The site on the lipocalin/cytosolic fatty-acid binding domain-containing protein of Calicophoron daubneyi posed a problem of mixed chemistry. Its exposed strands offered small nonpolar patches among polar and charged side chains, with an acidic turn at one end. A binder had to cover those patches while leaving the nearby charges paired or in water.

Target sequence: MSKFAGTWKFVSNENLEELLTAIGMNEDFIAKSRDDKPTMIIAVSDNDIHMRTEGWTGNLDENLTFDVCSEHKLPSGETYQVTITKESDTRMKAVFTGTATPGHTIYEIRGNELHVSTTAGGVTGKSIFVKS

Starting minibinder, 94 residues: GPEEELEKLFDKYDKYFSIFAKEEMTKEEKKLVEKKGKKAKKELLKKVKKLIEKYGDKVAKEVYEDVEEAKNLGDVIVGYYAAKIVLGKIKRRQ

Predicted complex (target, then binder):
Amino acid sequence: MSKFAGTWKFVSNENLEELLTAIGMNEDFIAKSRDDKPTMIIAVSDNDIHMRTEGWTGNLDENLTFDVCSEHKLPSGETYQVTITKESDTRMKAVFTGTATPGHTIYEIRGNELHVSTTAGGVTGKSIFVKS
Amino acid sequence: GPEEELEKLFDKYDKYFSIFAKEEMTKEEKKLVEKKGKKAKKELLKKVKKLIEKYGDKVAKEVYEDVEEAKNLGDVIVGYYAAKIVLGKIKRRQ
């Protein structure tokens, strides 16, 4: 079983508001995000991964195949592209392009913690989760 | 079909997952989620077993084994998404 698989409960954020500002989120969204304590659900089967994030600011579901660039649509109709790569059993990187603020997210397992670092718009924000 | 059966199972337990996902649960909520998790586990095992019987897929057998080891509702929901992945791959091959 993948070390990423599990239900991951929120612990803390770093630089979340700076990141959200840099990617163009409005003040109402940022205010809600300040108090949000999202849960991440990660399921891996063969070479496919499902990532679901649930929170007060909304839910996001992503179905990806490792090393395959896939196209996704925002609710606005705007498209973007994501490629996720497994760098090790404890580290994976998702690169997003085709959007106004391209960037990447690093997912890293440290014991029972999942460290998620997103870099976009010249800013890096980090979230820490623990396995439930 | 098997997609519909998995969706019905998820819809049945979705509200309990929302309770499980809360930052803090009350004592009563913890008991409810534990009880529903055990029921959801049994139902998911039945659905994944049907996938194994119908398609003979080895990855579906791995999902079954993982669900057998589920300790809470969160583990069961992870198993649900893994089963959806496997079913999607099986159908793309046909």

All structures and binding effects here were computed rather than measured, and may be mistaken.

In the starting model, the binder's fourth helix laid Ile77, Val78, Tyr81 and Ile85 across the strands around target Ile41, Ala43 and His50, while its Lys89 met the acidic turn. From the first helix, Phe17 and Phe20 rested against target Thr7. Each candidate was compared with its parent, the best design at that point.

## Candidate 1: positions 21, 74 and 81

For the variant with Ala21→Gly, Gly74→Glu and Tyr81→Val, expected binding was far weaker than the parent's. No reliable pose emerged. Binder Ala21 had grazed target Lys9 and Thr39, Gly74 had made a backbone hydrogen bond to target Thr7, and Tyr81 had covered target Ile41, His50 and Arg52. A floppier helix, crowding at position 74 or the missing ring could each have contributed.

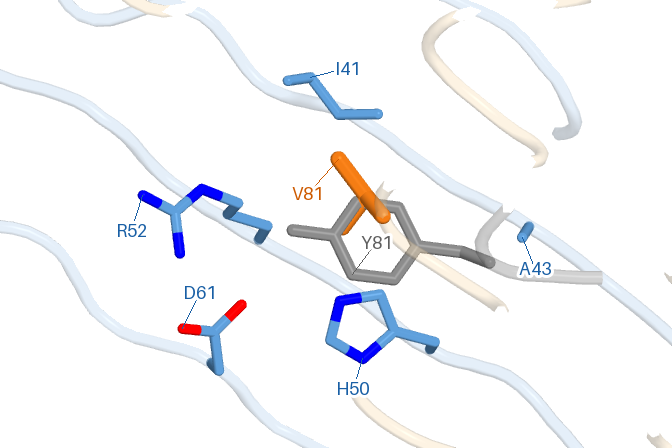
Tyr81→Val beside target Ile41, Ala43, His50, Arg52 and Asp61, with the old side chain gray, the new one orange and target residues blue. Only one of the repeated predictions is pictured each time, with dashes for its possible hydrogen bonds; the text follows the consensus of the predictions, so the two can differ.

## Candidate 2: position 20

The binder bearing Phe20→Pro was predicted to engage the target far less tightly than the parent. Phe20 had touched target Thr7 and Ser132 and formed a backbone hydrogen bond with target Lys9. The variant could not be placed with confidence, plausibly because proline both removed the aromatic surface and distorted the backbone.

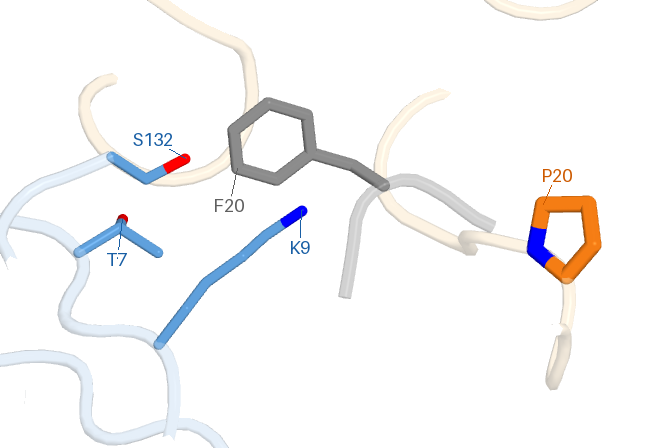
Phe20→Pro, laid onto the parent's pose, near target Thr7, Lys9 and Ser132.

## Candidate 3: positions 23 and 81

For Glu23→Asp with Tyr81→Pro, the computed call was far worse. Binder Glu23 had formed a salt bridge from its loop to target Lys37, and the variant had no dependable pose. Aspartate shortened that reach, while proline removed the ring over target Ile41 and probably disturbed the fourth helix.

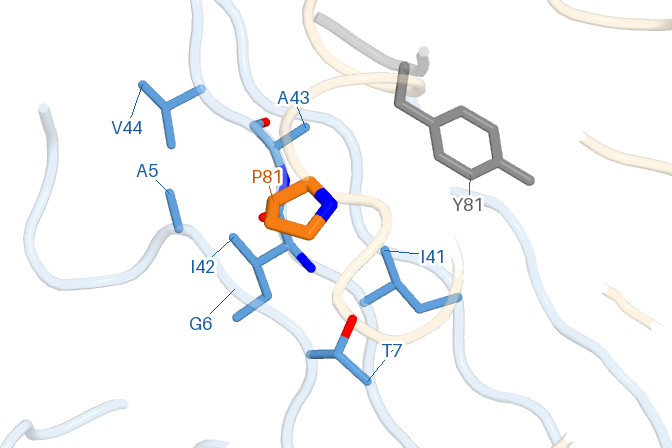
Tyr81→Pro, laid onto the parent's pose, near target Ala5 to Thr7 and Ile41 to Val44.

## Candidate 4: position 66

With Asp66→Tyr, binding was expected to be stronger than the parent's, and the replacement was carried forward. Both side chains, on the third helix, lay against target Met1. An aromatic ring may have offered methionine a broader nonpolar surface than a carboxylate did.

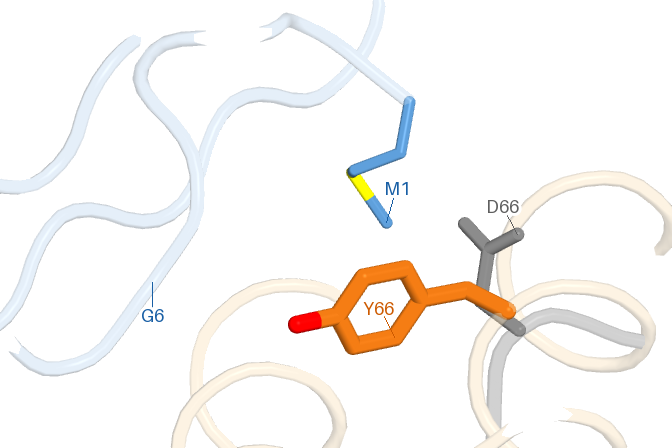
Asp66→Tyr beside target Met1 and Gly6.

## Candidate 5: positions 18, 21 and 25

The binder bearing Ser18→Gln, Ala21→Lys and Met25→Gln was predicted to hold the target far more tightly, and became the parent. Binder Ala21 had touched target Thr39 and made a backbone hydrogen bond to it. Lys21 lacked that bond but kept the packing and reached target Glu54 for a salt bridge. Gln18 and Gln25 brushed target Glu54 and Lys9 respectively, where their predecessors had made no lasting contact.

Elsewhere, binder Tyr81 gained a hydrogen bond to target Arg52, while Phe20 left target Thr7 and Lys22 lost its backbone bond to target Lys9. The new charge pair was an appealing explanation, but no replacement was tested alone.

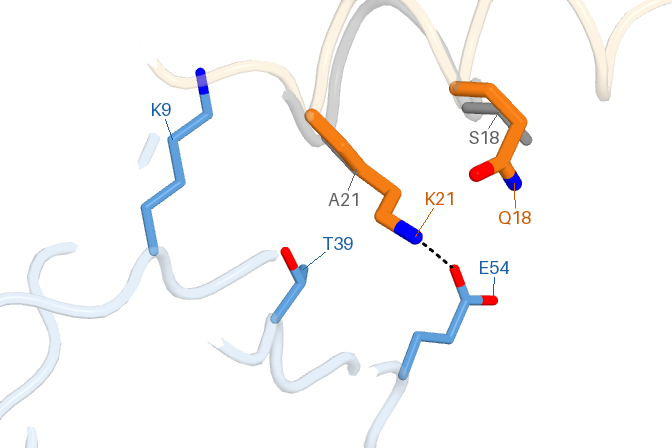
Ala21→Lys and Ser18→Gln beside target Lys9, Thr39 and Glu54.

## Candidate 6: positions 81 and 82

Tyr81→Asp with Ala82→Asp drew a far worse prediction. Binder Tyr81 had spanned target Ile41, His50 and Arg52, and Ala82 had skimmed target Met1, Ala43 and Ser45. No credible pose remained, perhaps because the ring was gone and two carboxylates would have had to shed water against a partly nonpolar surface.

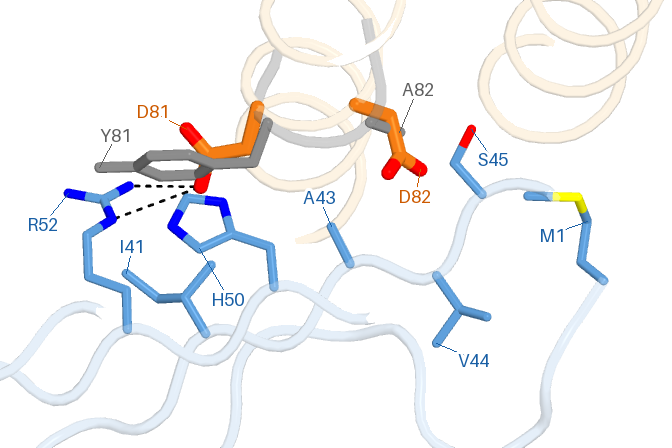
Tyr81→Asp and Ala82→Asp among target Met1, Ile41, Ala43, Ser45, His50 and Arg52.

## Candidate 7: position 3

For Glu3→Gln, expected binding was on par with the parent's, and the parent stayed. Neither residue, near the start of the first helix, made steady contact with the target, so the charge there probably mattered little.

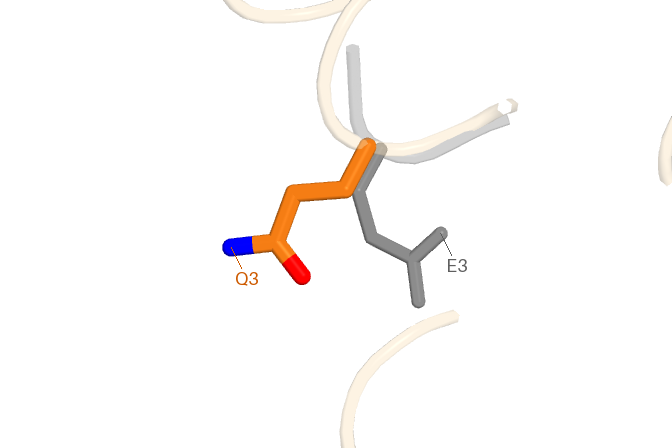
Glu3→Gln, with no target residue close enough to draw.

## Candidate 8: positions 25 and 89

The binder carrying Gln25→Met and Lys89→Leu was modelled as binding far less tightly. Its placement was uncertain. Binder Gln25 had only grazed target Lys9, whereas Lys89 had formed salt bridges with target Asp46 and Asp48. Leucine's inability to pair with those acids was the likelier cause, though it was not isolated.

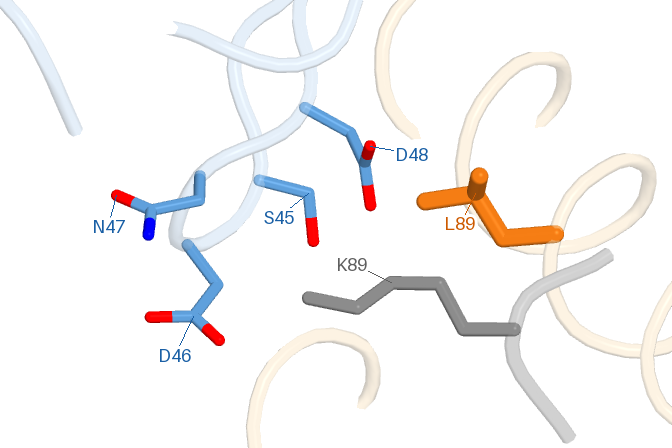
Lys89→Leu, laid onto the parent's pose, near target Ser45, Asp46, Asn47 and Asp48.

## Candidate 9: positions 81 and 89

For Tyr81→Leu with Lys89→Thr, the predicted verdict was far worse. Binder Leu81 still covered target Ile41 and His50 but missed Arg52. Thr89 offered target Asp48 a hydrogen bond in place of the salt bridges, and binder Lys21 lost its packing against target Glu54. Nonpolar cover and a neutral hydrogen bond apparently could not replace the longer side chains.

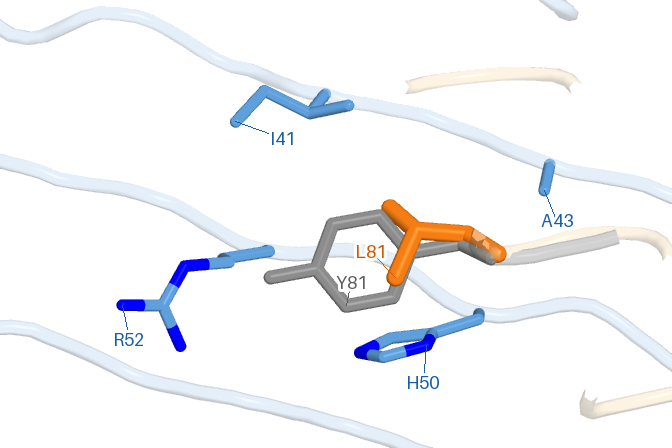
Tyr81→Leu beside target Ile41, Ala43, His50 and Arg52.

## Candidate 10: position 77

With Ile77→Leu, binding was expected to be far weaker than the parent's. Both isomers touched target Ile41, but binder Phe17 lost its contacts with target Thr7 and Ile41, even as binder Lys22 regained its backbone bond to target Lys9. Isoleucine's branching close to the backbone may have helped seat Phe17.

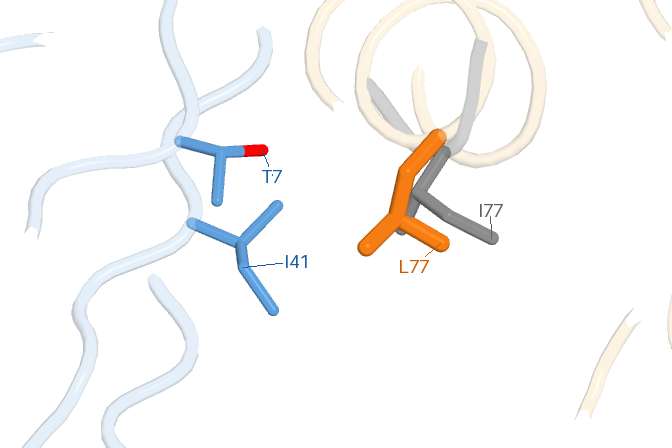
Ile77→Leu beside target Thr7 and Ile41.

## Candidate 11: positions 23, 47 and 54

The binder bearing Glu23→Pro, Lys47→Gln and Lys54→Ile was predicted to engage about as tightly as the parent, and was not kept. Both second-helix positions stayed off the target. Pro23 gave up the salt bridge to target Lys37, and binder Lys21 lost packing on target Glu54, while Lys22 recovered its backbone bond to target Lys9. The bridge seemed dispensable here, or its loss was offset.

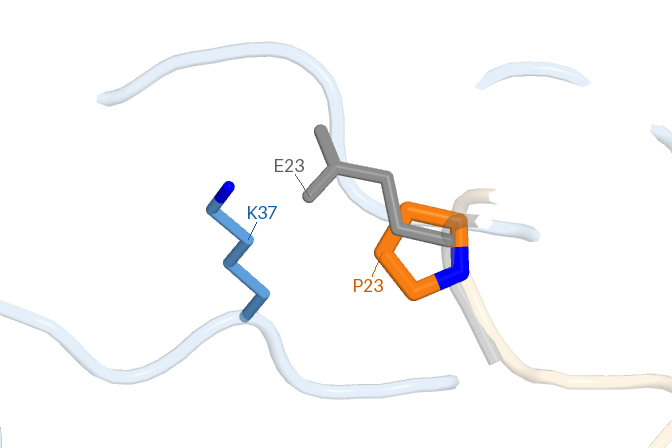
Glu23→Pro beside target Lys37.

## Candidate 12: position 66

For Tyr66→Leu, the computed call was worse. Leucine still lay against target Met1, as tyrosine had, so the contacts did not explain the difference.

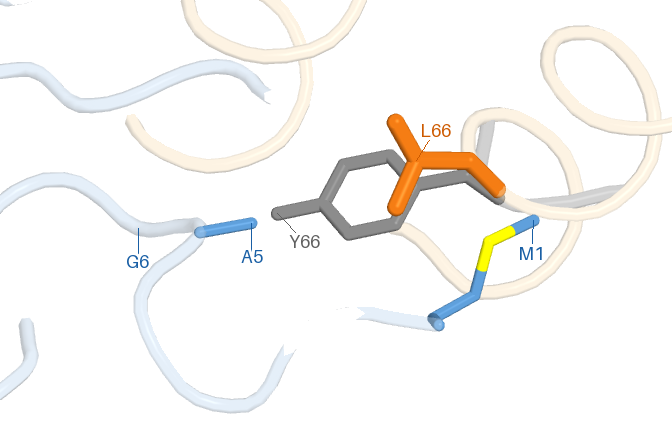
Tyr66→Leu beside target Met1, Ala5 and Gly6.

## Candidate 13: positions 59 and 66

For Val59→Leu with Tyr66→Asp, expected binding was stronger, and this candidate became the parent. On the third helix, Val59 had touched target Ser45; the longer Leu59 reached target Asp46, while Asp66 stayed against target Met1. Binder Ile85 added contact with target Val44, and Lys89 gained a hydrogen bond to target Asn47. Since aspartate had earlier trailed tyrosine at position 66, leucine plausibly drove the gain by improving the fit at the acidic turn, though it was never tried alone.

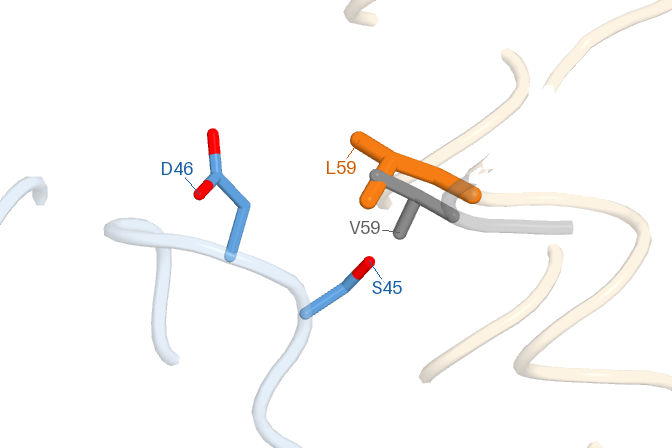
Val59→Leu beside target Ser45 and Asp46.

## Candidate 14: positions 72 and 89

The binder with Asn72→Gln and Lys89→Arg was predicted to grip far less tightly. Its loop residue Asn72 had hydrogen-bonded to the backbone of target Ser132, and Lys89 had held the acidic turn. The pose shifted, leaving neither new residue in steady contact. Binder Gln18 also lost a hydrogen bond to target Glu54, and Lys21 left target Thr39. Conserving amide and charge was evidently insufficient when both side chains grew.

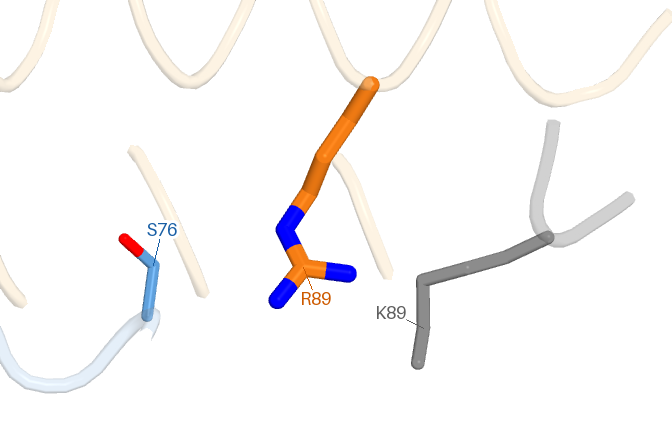
Lys89→Arg, with the old binder laid onto the new pose, near target Ser76.

## Candidate 15: positions 18, 85 and 86

Gln18→Arg, Ile85→His and Val86→Ala together drew a far worse prediction. Binder Ile85 had spread over target Ala43 to Ser45 and Asp48 to His50; histidine retained only Ser45 and Asp48, hydrogen-bonding to the latter. Arg18 lost the bond to target Glu54, Ala86 lost a light touch on target Ser45, and binder Leu59 left target Asp46. The shrunken nonpolar footprint probably contributed.

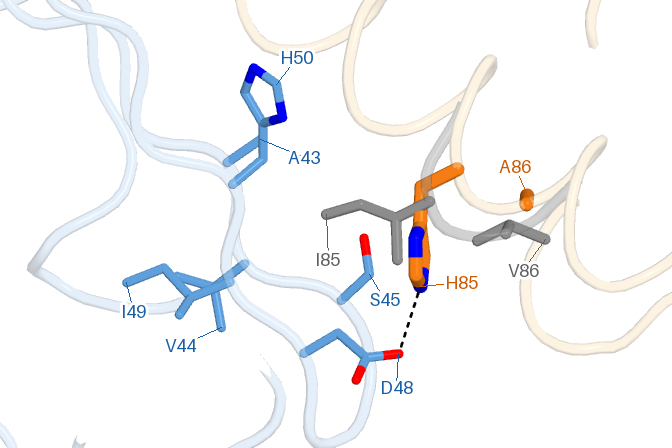
Ile85→His and Val86→Ala beside target Ala43 to Ser45 and Asp48 to His50.

## Candidate 16: positions 23, 25 and 89

With Glu23→Ala, Gln25→Ser and Lys89→Asp, binding was expected to be weaker than the parent's. The shortened loop residues no longer reached target Lys37 and Lys9. Binder Asp89 put a negative charge beside target Asp48, presumably turning attraction into repulsion. The contacts did not explain why the setback was milder than in earlier candidates altering Lys89.

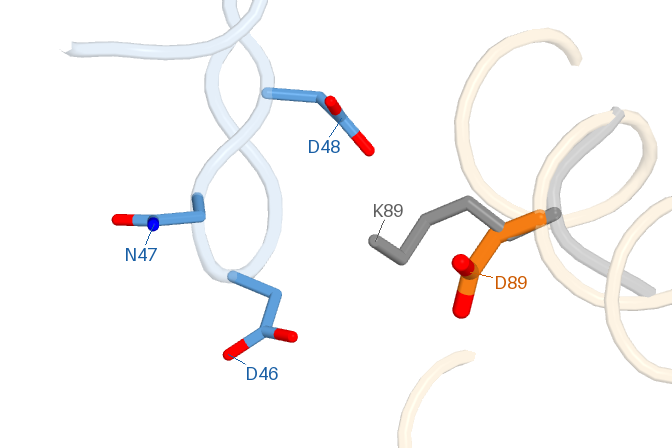
Lys89→Asp beside target Asp46, Asn47 and Asp48.

## Candidate 17: positions 23, 59 and 89

The binder bearing Glu23→Tyr, Leu59→Asn and Lys89→His was modelled as engaging less tightly. Tyr23 traded the salt bridge with target Lys37 for packing against it and a hydrogen bond to the backbone of target Phe10. Asn59 only skimmed target Ser45 and Asp46, and His89 touched and hydrogen-bonded to target Asp48 without salt bridges. Histidine, shorter and mostly neutral, likely suited these acids less well.

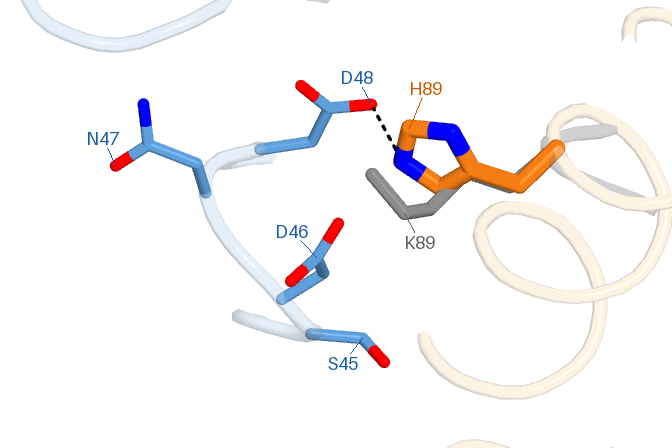
Lys89→His beside target Ser45, Asp46, Asn47 and Asp48.

## Candidate 18: position 24

For Glu24→Asp, the computed call was essentially no difference, and the parent stayed. Neither loop residue held a steady target contact. Binder Lys21 lost its packing against target Glu54 at no evident cost.

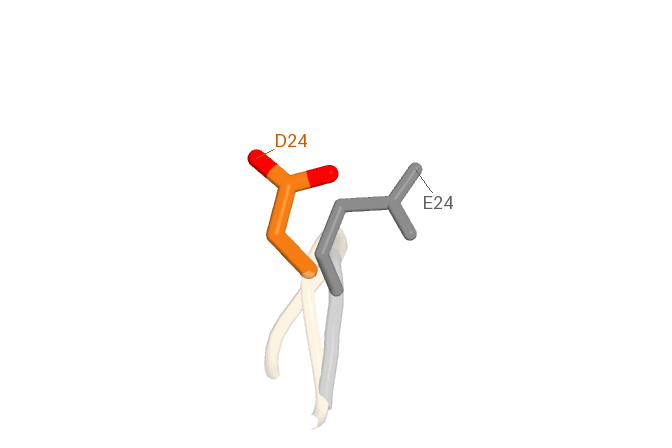
Glu24→Asp, with no target residue close enough to draw.

## The resulting design

Candidate 13 was the best overall, with a confidently modelled interface and far stronger predicted binding than the start. It carried Ser18→Gln, Ala21→Lys, Met25→Gln and Val59→Leu, with position 66 back at aspartate.

Final sequence: GPEEELEKLFDKYDKYFQIFKKEEQTKEEKKLVEKKGKKAKKELLKKVKKLIEKYGDKLAKEVYEDVEEAKNLGDVIVGYYAAKIVLGKIKRRQ

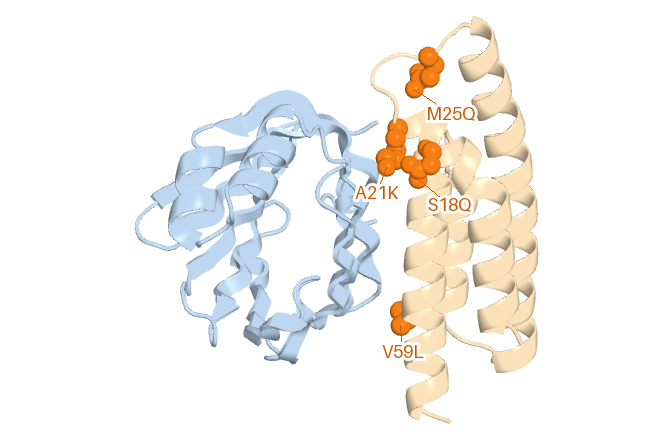
The final complex, with the target pale blue, the binder pale orange and side chains that differ from the start as orange spheres.

The predictions favored a closely fitted fourth helix: isoleucine at 77 against target Ile41, tyrosine at 81 reaching across to target Arg52, isoleucine at 85 over the strands around target Ala43, and lysine at 89 between target Asp46 and Asp48. Around that core, they favored binder Phe17 and Phe20 as aromatic cover, Gln18 and Lys21 as polar and positive partners for target Glu54, and Leu59 beside the acidic turn. Against target Met1, tyrosine at 66 led in single replacements, although the best design did without it.

Every candidate that replaced binder Tyr81 or Lys89 fared worse, always with other replacements present. The models also argued against proline in the contacting helices, acids facing the nonpolar patch or acidic turn, and assuming that a similar side chain would fit the core. Replacements at binder positions 3, 24, 47 and 54, which lacked steady target contact, left predicted binding about the same.